The target is bacterial small ribosomal subunit protein uS17: MTNKTVKTAKDKKPQPAATPRPQVVHKKFQGVVVSDKMKKTLVVRVERVKLHPKYHKRYVVSRNYKVHDESGLYHIGDRVSFVECRPLSKEKRWRVVKNNR

The starting antibody Fv, with its heavy chain (HC) and light chain (LC) each numbered sequentially, is: VH: QVQLQQPGAELVKPGASVKLSCKASGYTFTYYSIHWVKQRPGHGLEWIGEIRLIRGRVNYNEKIQKKATLTADKSSSTAFMQLSSLTSEDSAVYYCARFDHNQLLDVWGAGTTVTVSS VL: DILLTQSPAILSVSPGERVSFSCRASQSIDNNLHWYQQRTNGSPRLLIKYASTLVSGIPSRFSGSGSGTDFTLSINSVESEDIANYYCQQSKMLPLTFGSGTKLEIK

Co-folded model of the target and the binder:
Amino acid sequence: MTNKTVKTAKDKKPQPAATPRPQVVHKKFQGVVVSDKMKKTLVVRVERVKLHPKYHKRYVVSRNYKVHDESGLYHIGDRVSFVECRPLSKEKRWRVVKNNR
Amino acid sequence: QVQLQQPGAELVKPGASVKLSCKASGYTFTYYSIHWVKQRPGHGLEWIGEIRLIRGRVNYNEKIQKKATLTADKSSSTAFMQLSSLTSEDSAVYYCARFDHNQLLDVWGAGTTVTVSS
Amino acid sequence: DILLTQSPAILSVSPGERVSFSCRASQSIDNNLHWYQQRTNGSPRLLIKYASTLVSGIPSRFSGSGSGTDFTLSINSVESEDIANYYCQQSKMLPLTFGSGTKLEIK
Repeated sequence: MTNKTVKTAKDKKPQPAATPRPQVVHKKFQGVVVSDKMKKTLVVRVERVKLHPKYHKRYVVSRNYKVHDESGLYHIGDRVSFVECRPLSKEKRWRVVKNNR
Repeated sequence: QVQLQQPGAELVKPGASVKLSCKASGYTFTYYSIHWVKQRPGHGLEWIGEIRLIRGRVNYNEKIQKKATLTADKSSSTAFMQLSSLTSEDSAVYYCARFDHNQLLDVWGAGTTVTVSS
Repeated sequence: DILLTQSPAILSVSPGERVSFSCRASQSIDNNLHWYQQRTNGSPRLLIKYASTLVSGIPSRFSGSGSGTDFTLSINSVESEDIANYYCQQSKMLPLTFGSGTKLEIK
């Protein structure tokens, strides 16, 4: 799990006692919508470039995510950002968030 | 340069149908959805529906009586809305506008004034 | 459906005055609130997107603020060309909905 927007725990300054319960920081992904067939559900393709550990050449790995879109406004070809959320169904634990491009 | 062209006026009889056009130019037609909005005097702006142009998917406003059928012709970069079984309540200005999540409804047509009278 | 209530229905101001338009949503829409200007016999024109982002080409005297349910459009020094109706619109969910509008007049 990659955390793009939050400093690691070692960067955190000491705080006074009685601090509020920490907010959970969810991993944020970006991808392209490849299906909008289902009601309020997108299939979003995320691609990553990896380095092969033995041959040291780059290759692309992709994964599809079922992402909740409460607005119903995203369509095929849109670039979207999404985060982990409480499971909405067996396979839907992600929801769209605003793009920060 | 980005434009949505609509005819200015349509005069129709009660009970008839009319097909309104919205011709896009100056941008790639399939990159945006086309939304349709009705404006009656004294009633503000009412969203009718949208058509998504890559696969032709349509969403309608389910809270109003369905009068509209949305279609498009990619080869002519033109979206259409057919209004059927017209009554005086359908007399309004009908706008088309393009949409994406970055620009929202940033370009609107000039609107077509539909007048339903005997 | 998300109801947007605009108030007041009419604002009458003198040139150079600051004016504010109110829009309230029936439920939280985060920042998914956009403002449009419509001059007499004109099409709607997008002014502010996502509550506070000024659209390119719109004069800087326009600004927007708010989140959740309460939103404000402001003109810090009204000009005669600003005579128009102003509408808020939400994009949190379909169907898209518009407020009833506020008419700006110059007295």

Every structure and binding outcome here comes from computation rather than experiment.

## Mutant 1

HC Phe99 and LC Leu94 both rest against target Leu73, and Leu94 shares a backbone hydrogen bond with target Ser71. Do HC F99Y and LC L94W push affinity up or down?

Down, by prediction. No reliable binding arrangement emerges, so the new contacts are unknown. Either larger side chain may crowd target Leu73.

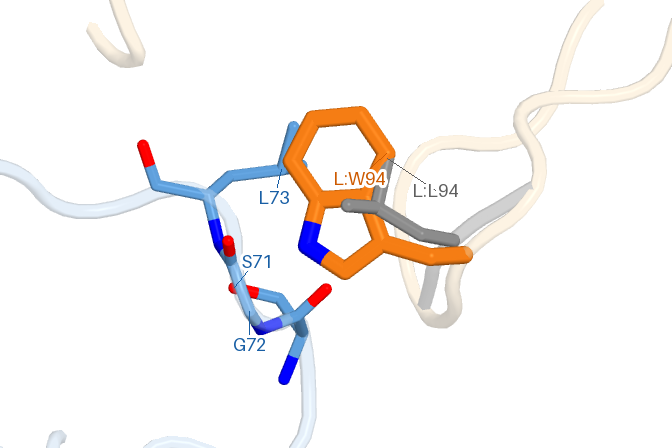
LC L94W is overlaid on the earlier pose, with the old side chain gray, the new one orange, and target Ser71, Gly72 and Leu73 blue. The close-ups each come from a single predicted structure, whose polar contacts are dashed; only those that persist from model to model count as bonds in the text.

## Mutant 2

HC Asn102 grazes target Arg101, LC Ser91 grazes target Ser71 and Leu73, and LC Met93 lies against target Glu70. Do HC N102D, LC S91W and LC M93H make a weaker binder?

Yes, a weaker binder is predicted. The antibody cannot be placed with confidence. Tryptophan may be too bulky for the serine's space, though its effect is not isolated.

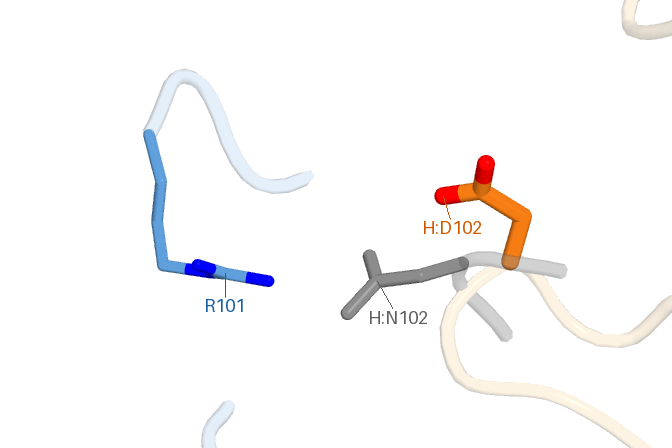
HC N102D is overlaid on the earlier pose beside target Arg101.

## Mutant 3

HC His101 contacts target Leu73 and Tyr74, while LC Lys92 brushes target Glu70 and Ser71. Would HC H101F with LC K92Y bind more weakly or more strongly than the best design so far?

Probably neither; the predictions are roughly equal, and the swaps are not kept. HC Phe101 retains only target Tyr74, while LC Tyr92 meets target Lys98 and adds a backbone hydrogen bond to it. Losses elsewhere, including the salt bridge from HC Arg57 to target Asp36, may offset that gain.

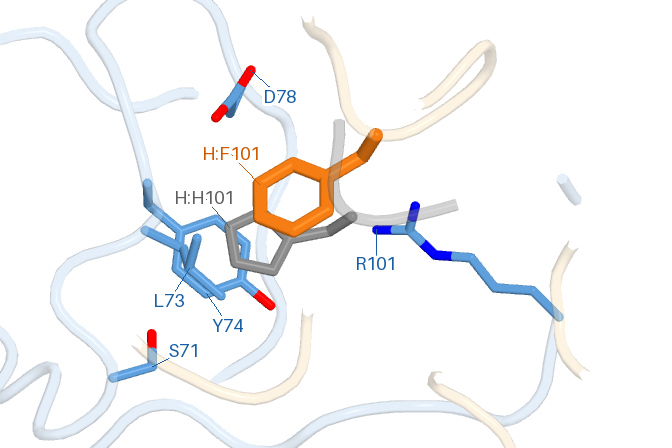
HC H101F is shown with target Leu73, Tyr74 and Asp78.

## Mutant 4

LC Tyr50 leans on target Lys98, and LC Leu94 and Leu96 both touch target Leu73. With LC Y50G, L94Y and L96N, does the antibody bind more tightly?

No; predicted binding is weaker, with no dependable model of the complex. Removing the ring at LC 50 and replacing both leucines with more polar residues plausibly costs hydrophobic contact.

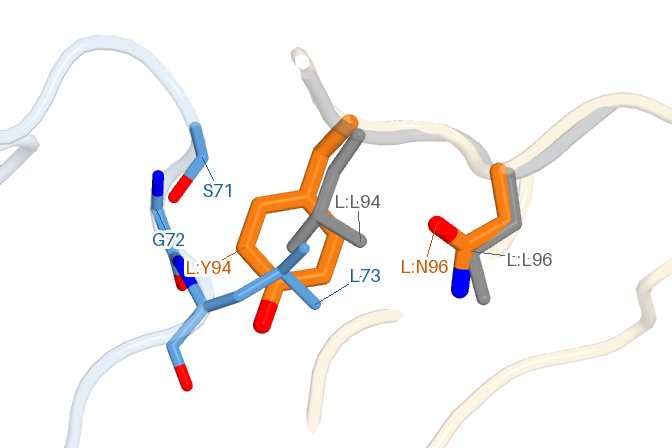
LC L94Y and L96N are overlaid on the earlier pose near target Ser71, Gly72 and Leu73.

## Mutant 5

HC Arg57 forms a salt bridge with target Asp36, HC His101 touches target Leu73 and Tyr74, and LC Met93 meets target Glu70. What do HC R57H, HC H101M and LC M93Q do to complex formation?

They are predicted to leave it about unaffected and are set aside. HC Met101 preserves both contacts, HC His57 has no stable partner, and LC Gln93 only skims the target. The salt bridge from HC 57 therefore seems dispensable.

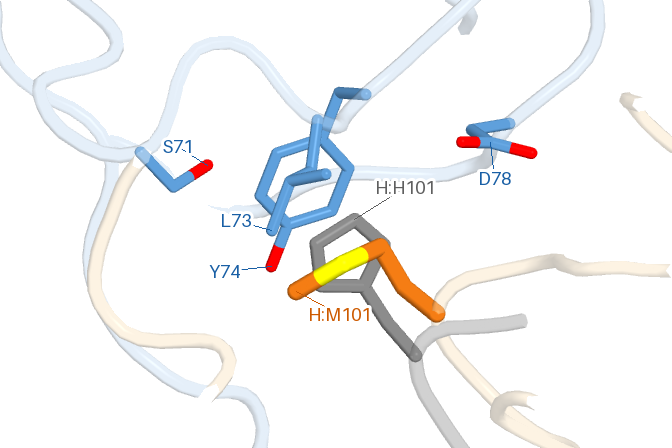
HC H101M appears with target Leu73, Tyr74 and Asp78.

## Mutant 6

HC His101 sits against target Leu73 and Tyr74, LC Val55 has no lasting contact, and LC Leu96 touches target Leu73. Do HC H101Y, LC V55Q and LC L96I move affinity up or down?

Neither direction, the prediction suggests, so the starting design stays. LC Ile96 still reaches target Leu73, HC Tyr101 keeps Tyr74, and LC Gln55 remains unengaged. Isoleucine probably supplies much the same hydrophobic surface as leucine.

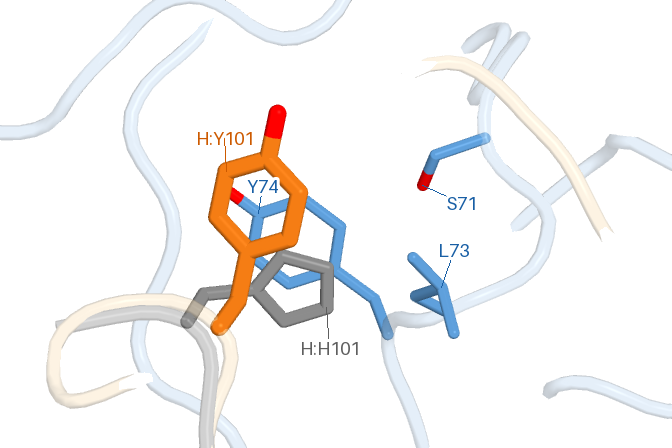
HC H101Y is shown near target Ser71, Leu73 and Tyr74, with the old binder overlaid on the new pose.

## Mutant 7

HC Ile54 grazes target Ile76, HC His101 contacts target Leu73 and Tyr74, and LC Asp30 has no regular partner. Do HC I54Y, HC H101Y and LC D30E weaken the binder?

Yes, it is predicted to be weaker, and its placement is uncertain. Since H101Y is tolerated in mutant 6 and D30E is conservative, suspicion falls on the large ring at HC 54, without proof.

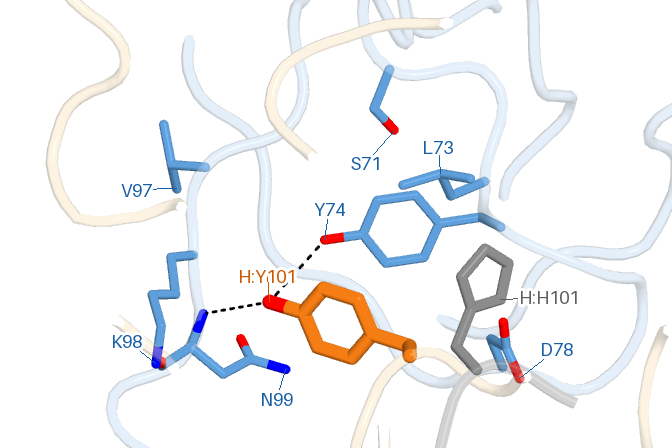
HC H101Y is drawn with target Leu73, Tyr74, Asp78 and Lys98.

## Mutant 8

HC His35 and LC Ser91 lightly touch target Leu73, which HC His101 contacts more fully. Would HC H35I, HC H101Y and LC S91W give weaker or stronger binding?

Weaker, most likely, as computed. No trustworthy pose is available to explain it. S91W also appears in mutant 2, which suggests limited room at LC 91, although H35I could contribute.

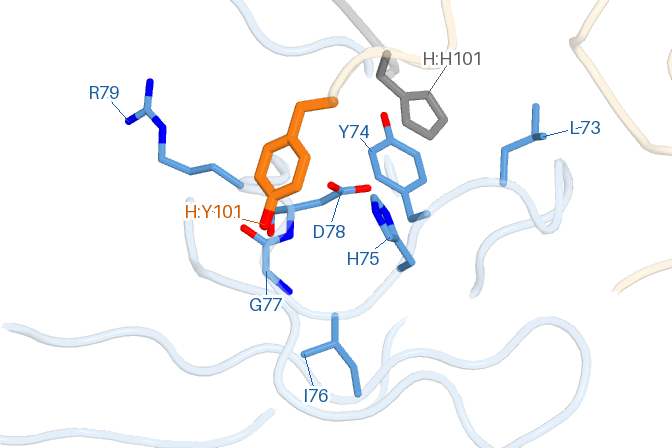
HC H101Y is overlaid on the earlier pose beside the target stretch from Leu73 to Arg79.

## Mutant 9

HC Ile54 only brushes target Ile76, and HC Asp100 makes no consistent contact. Does a mutant with HC I54K and D100N bind more tightly than the best design so far?

Yes, far more tightly by prediction, and both swaps are carried forward. HC Lys54 still only brushes target Ile76, and HC Asn100 stays unengaged, but the pose shifts. HC His101 gives up target Tyr74 and hydrogen-bonds to Asp78, while HC Gln103 settles against target Leu73 and Tyr74. The HC Arg57 salt bridge is lost, as is the contact of LC Tyr50 with target Lys98.

The swapped residues' own contacts do not explain the gain. Removing the negative charge at HC 100 may let its loop, CDR-H3, approach target Asp78, but neither swap is tested alone.

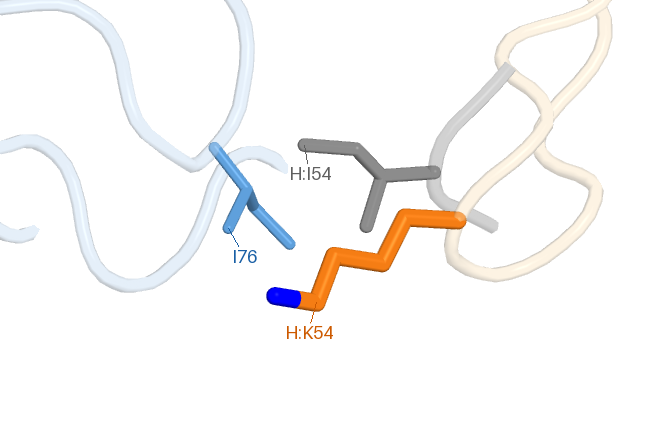
HC I54K is shown beside target Ile76.

## Mutant 10

HC Thr30 has no stable contact, HC Arg55 rests on target Ile76, and LC Lys92 skims target Ser71, Leu73 and Lys98. How do HC T30I, HC R55Y and LC K92Y affect complex formation?

It is predicted to be favoured, making this the best design so far. HC Tyr55 lies against target Lys37, and LC Tyr92 against target Lys98, with a backbone hydrogen bond that replaces one from LC Ser91. HC Ile30 remains unengaged. HC His101 gains target His75 and Gly77, and HC Gln103 trades target Leu73 and Lys98 for a hydrogen bond to Asp78.

Tyrosine rings can cover a lysine's hydrocarbon stem without repelling its positive tip, which may explain the gain. Credit belongs to the set, especially as K92Y brings no net gain in mutant 3.

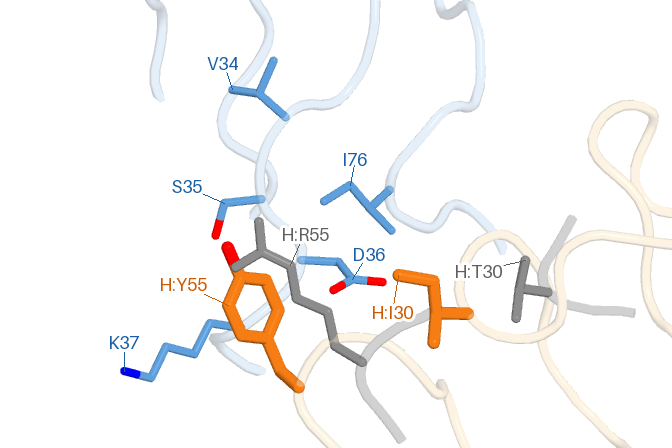
HC R55Y and T30I appear with target Asp36, Lys37 and Ile76.

## Mutant 11

HC His101 touches target His75 and Gly77, HC Gln103 touches target Tyr74, and both hydrogen-bond to target Asp78. Do HC H101Y and Q103A send affinity up or down?

Down, in the prediction. HC Tyr101 contacts target Tyr74 and makes a backbone hydrogen bond to Asp78, while HC Ala103 loses its hold on the target. The polar side chains around target Asp78 probably matter in this pose.

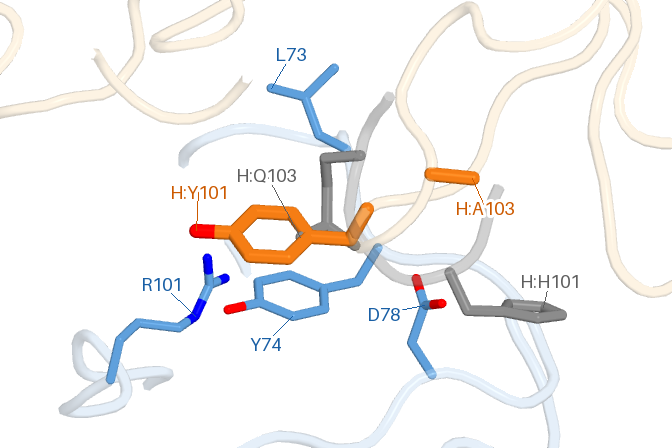
HC H101Y and Q103A are shown near target Tyr74 and Asp78, with the old binder overlaid on the new pose.

## Mutant 12

HC Tyr55 leans on target Lys37, and HC Asn100 now grazes target His75 and Asp78. Do HC Y55R and N100W make the binder weaker?

Yes, far weaker by prediction, and no convincing pose is found. Arginine returns a positive charge near target Lys37, but mutant 9 accommodates it, so crowding by tryptophan may be the larger problem.

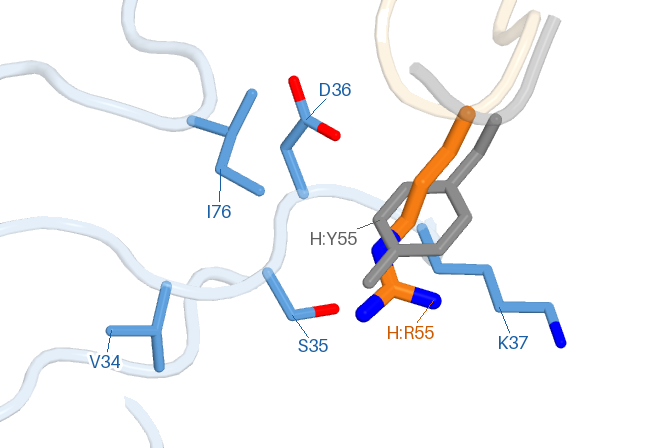
HC Y55R is overlaid on the earlier pose near target Asp36, Lys37 and Ile76.

## Mutant 13

HC Glu50 just reaches target Gly72, and HC Asn59 has no persistent contact. Would HC E50V with N59L bind more weakly or more strongly?

More weakly, the computation suggests. HC Val50 loses touch with the target, and HC Leu59 only grazes Gly72. Target Asp36 loses both its salt bridge with HC Arg52 and the hydrogen bond from HC Arg57 to its backbone. The original polar pair may help position these arginines.

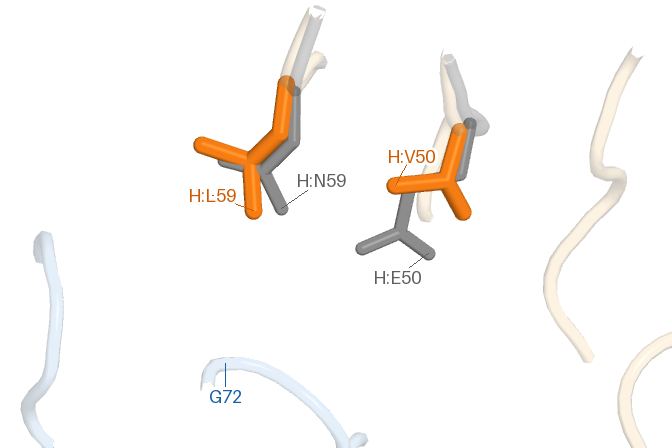
HC N59L and E50V are shown by target Gly72, with the old binder overlaid on the new pose.

## Mutant 14

HC Tyr55 contacts target Lys37, while HC His101 engages target His75, Gly77 and Asp78. Do HC Y55N and H101Y give tighter binding than the best design so far?

No; predicted binding is far weaker, and the complex has no reliable geometry. Asparagine probably covers the lysine poorly, and tyrosine at HC 101, though tolerated before the pose shift, may not reproduce histidine's bond to target Asp78.

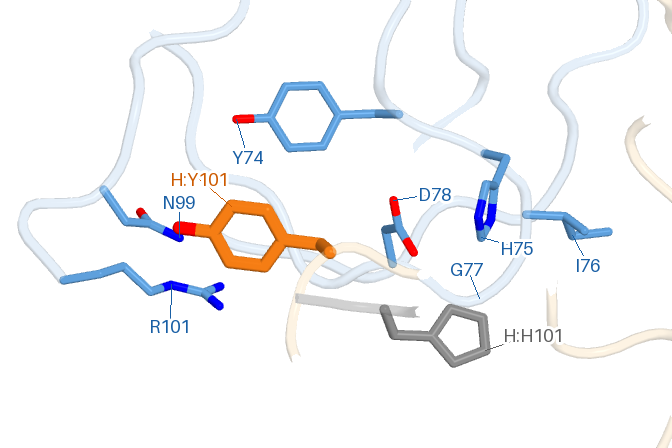
HC H101Y is overlaid on the earlier pose near target His75, Gly77 and Asp78.

## Mutant 15

HC Phe99 rests on target Leu73, HC Asn100 skims target His75 and Asp78, and LC Ser91 brushes target Leu73 and Lys98. What happens to complex formation with HC F99W, HC N100E and LC S91T?

It is predicted to be strongly disfavoured. HC Trp99 leaves target Leu73 and merely grazes His75, HC Glu100 finds no stable partner, and LC Thr91 still brushes target Leu73. HC His101 loses target His75 and Asp78, and HC Gln103 loses target Tyr74. An oversized ring, a renewed negative charge near target Asp78, or both may displace CDR-H3.

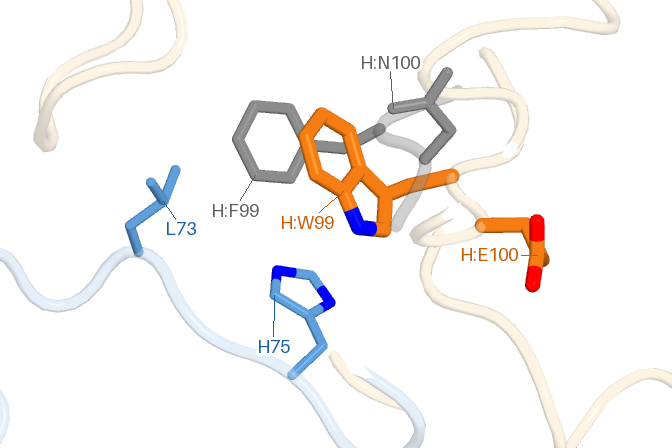
HC F99W and N100E appear with target Leu73 and His75.

## What the target wants

The best design overall is mutant 10, which carries HC T30I, I54K, R55Y and D100N plus LC K92Y: VH: QVQLQQPGAELVKPGASVKLSCKASGYTFIYYSIHWVKQRPGHGLEWIGEIRLKYGRVNYNEKIQKKATLTADKSSSTAFMQLSSLTSEDSAVYYCARFNHNQLLDVWGAGTTVTVSS VL: DILLTQSPAILSVSPGERVSFSCRASQSIDNNLHWYQQRTNGSPRLLIKYASTLVSGIPSRFSGSGSGTDFTLSINSVESEDIANYYCQQSYMLPLTFGSGTKLEIK

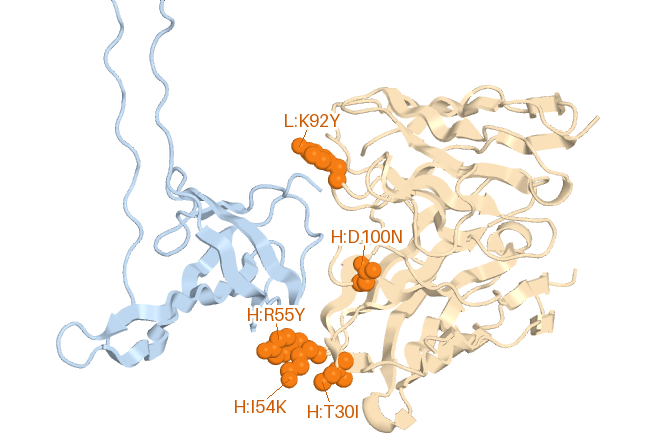
The whole final complex shows the target in pale blue and the binder in pale orange, with side chains that differ from the start as orange spheres.

This design is predicted to bind far better than the start, with moderate confidence in its interface. The predictions favour medium-sized hydrophobic side chains around target Leu73, namely HC Phe99 and LC Leu94, whose backbone also bonds to target Ser71. They favour hydrogen-bonding HC His101 and Gln103 at target Asp78, with a small, neutral residue at HC 100. Tyrosines at HC 55 and LC 92 suit target Lys37 and Lys98, while HC Arg52 ties target Asp36 to the backbone of Gly72 and Tyr74.

Because every mutant combines swaps, the cautions are inferences. The predictions argue against extra bulk at HC 99, LC 91 and LC 94, an acid or large ring at HC 100, and hydrophobic replacements for HC Glu50 and Asn59.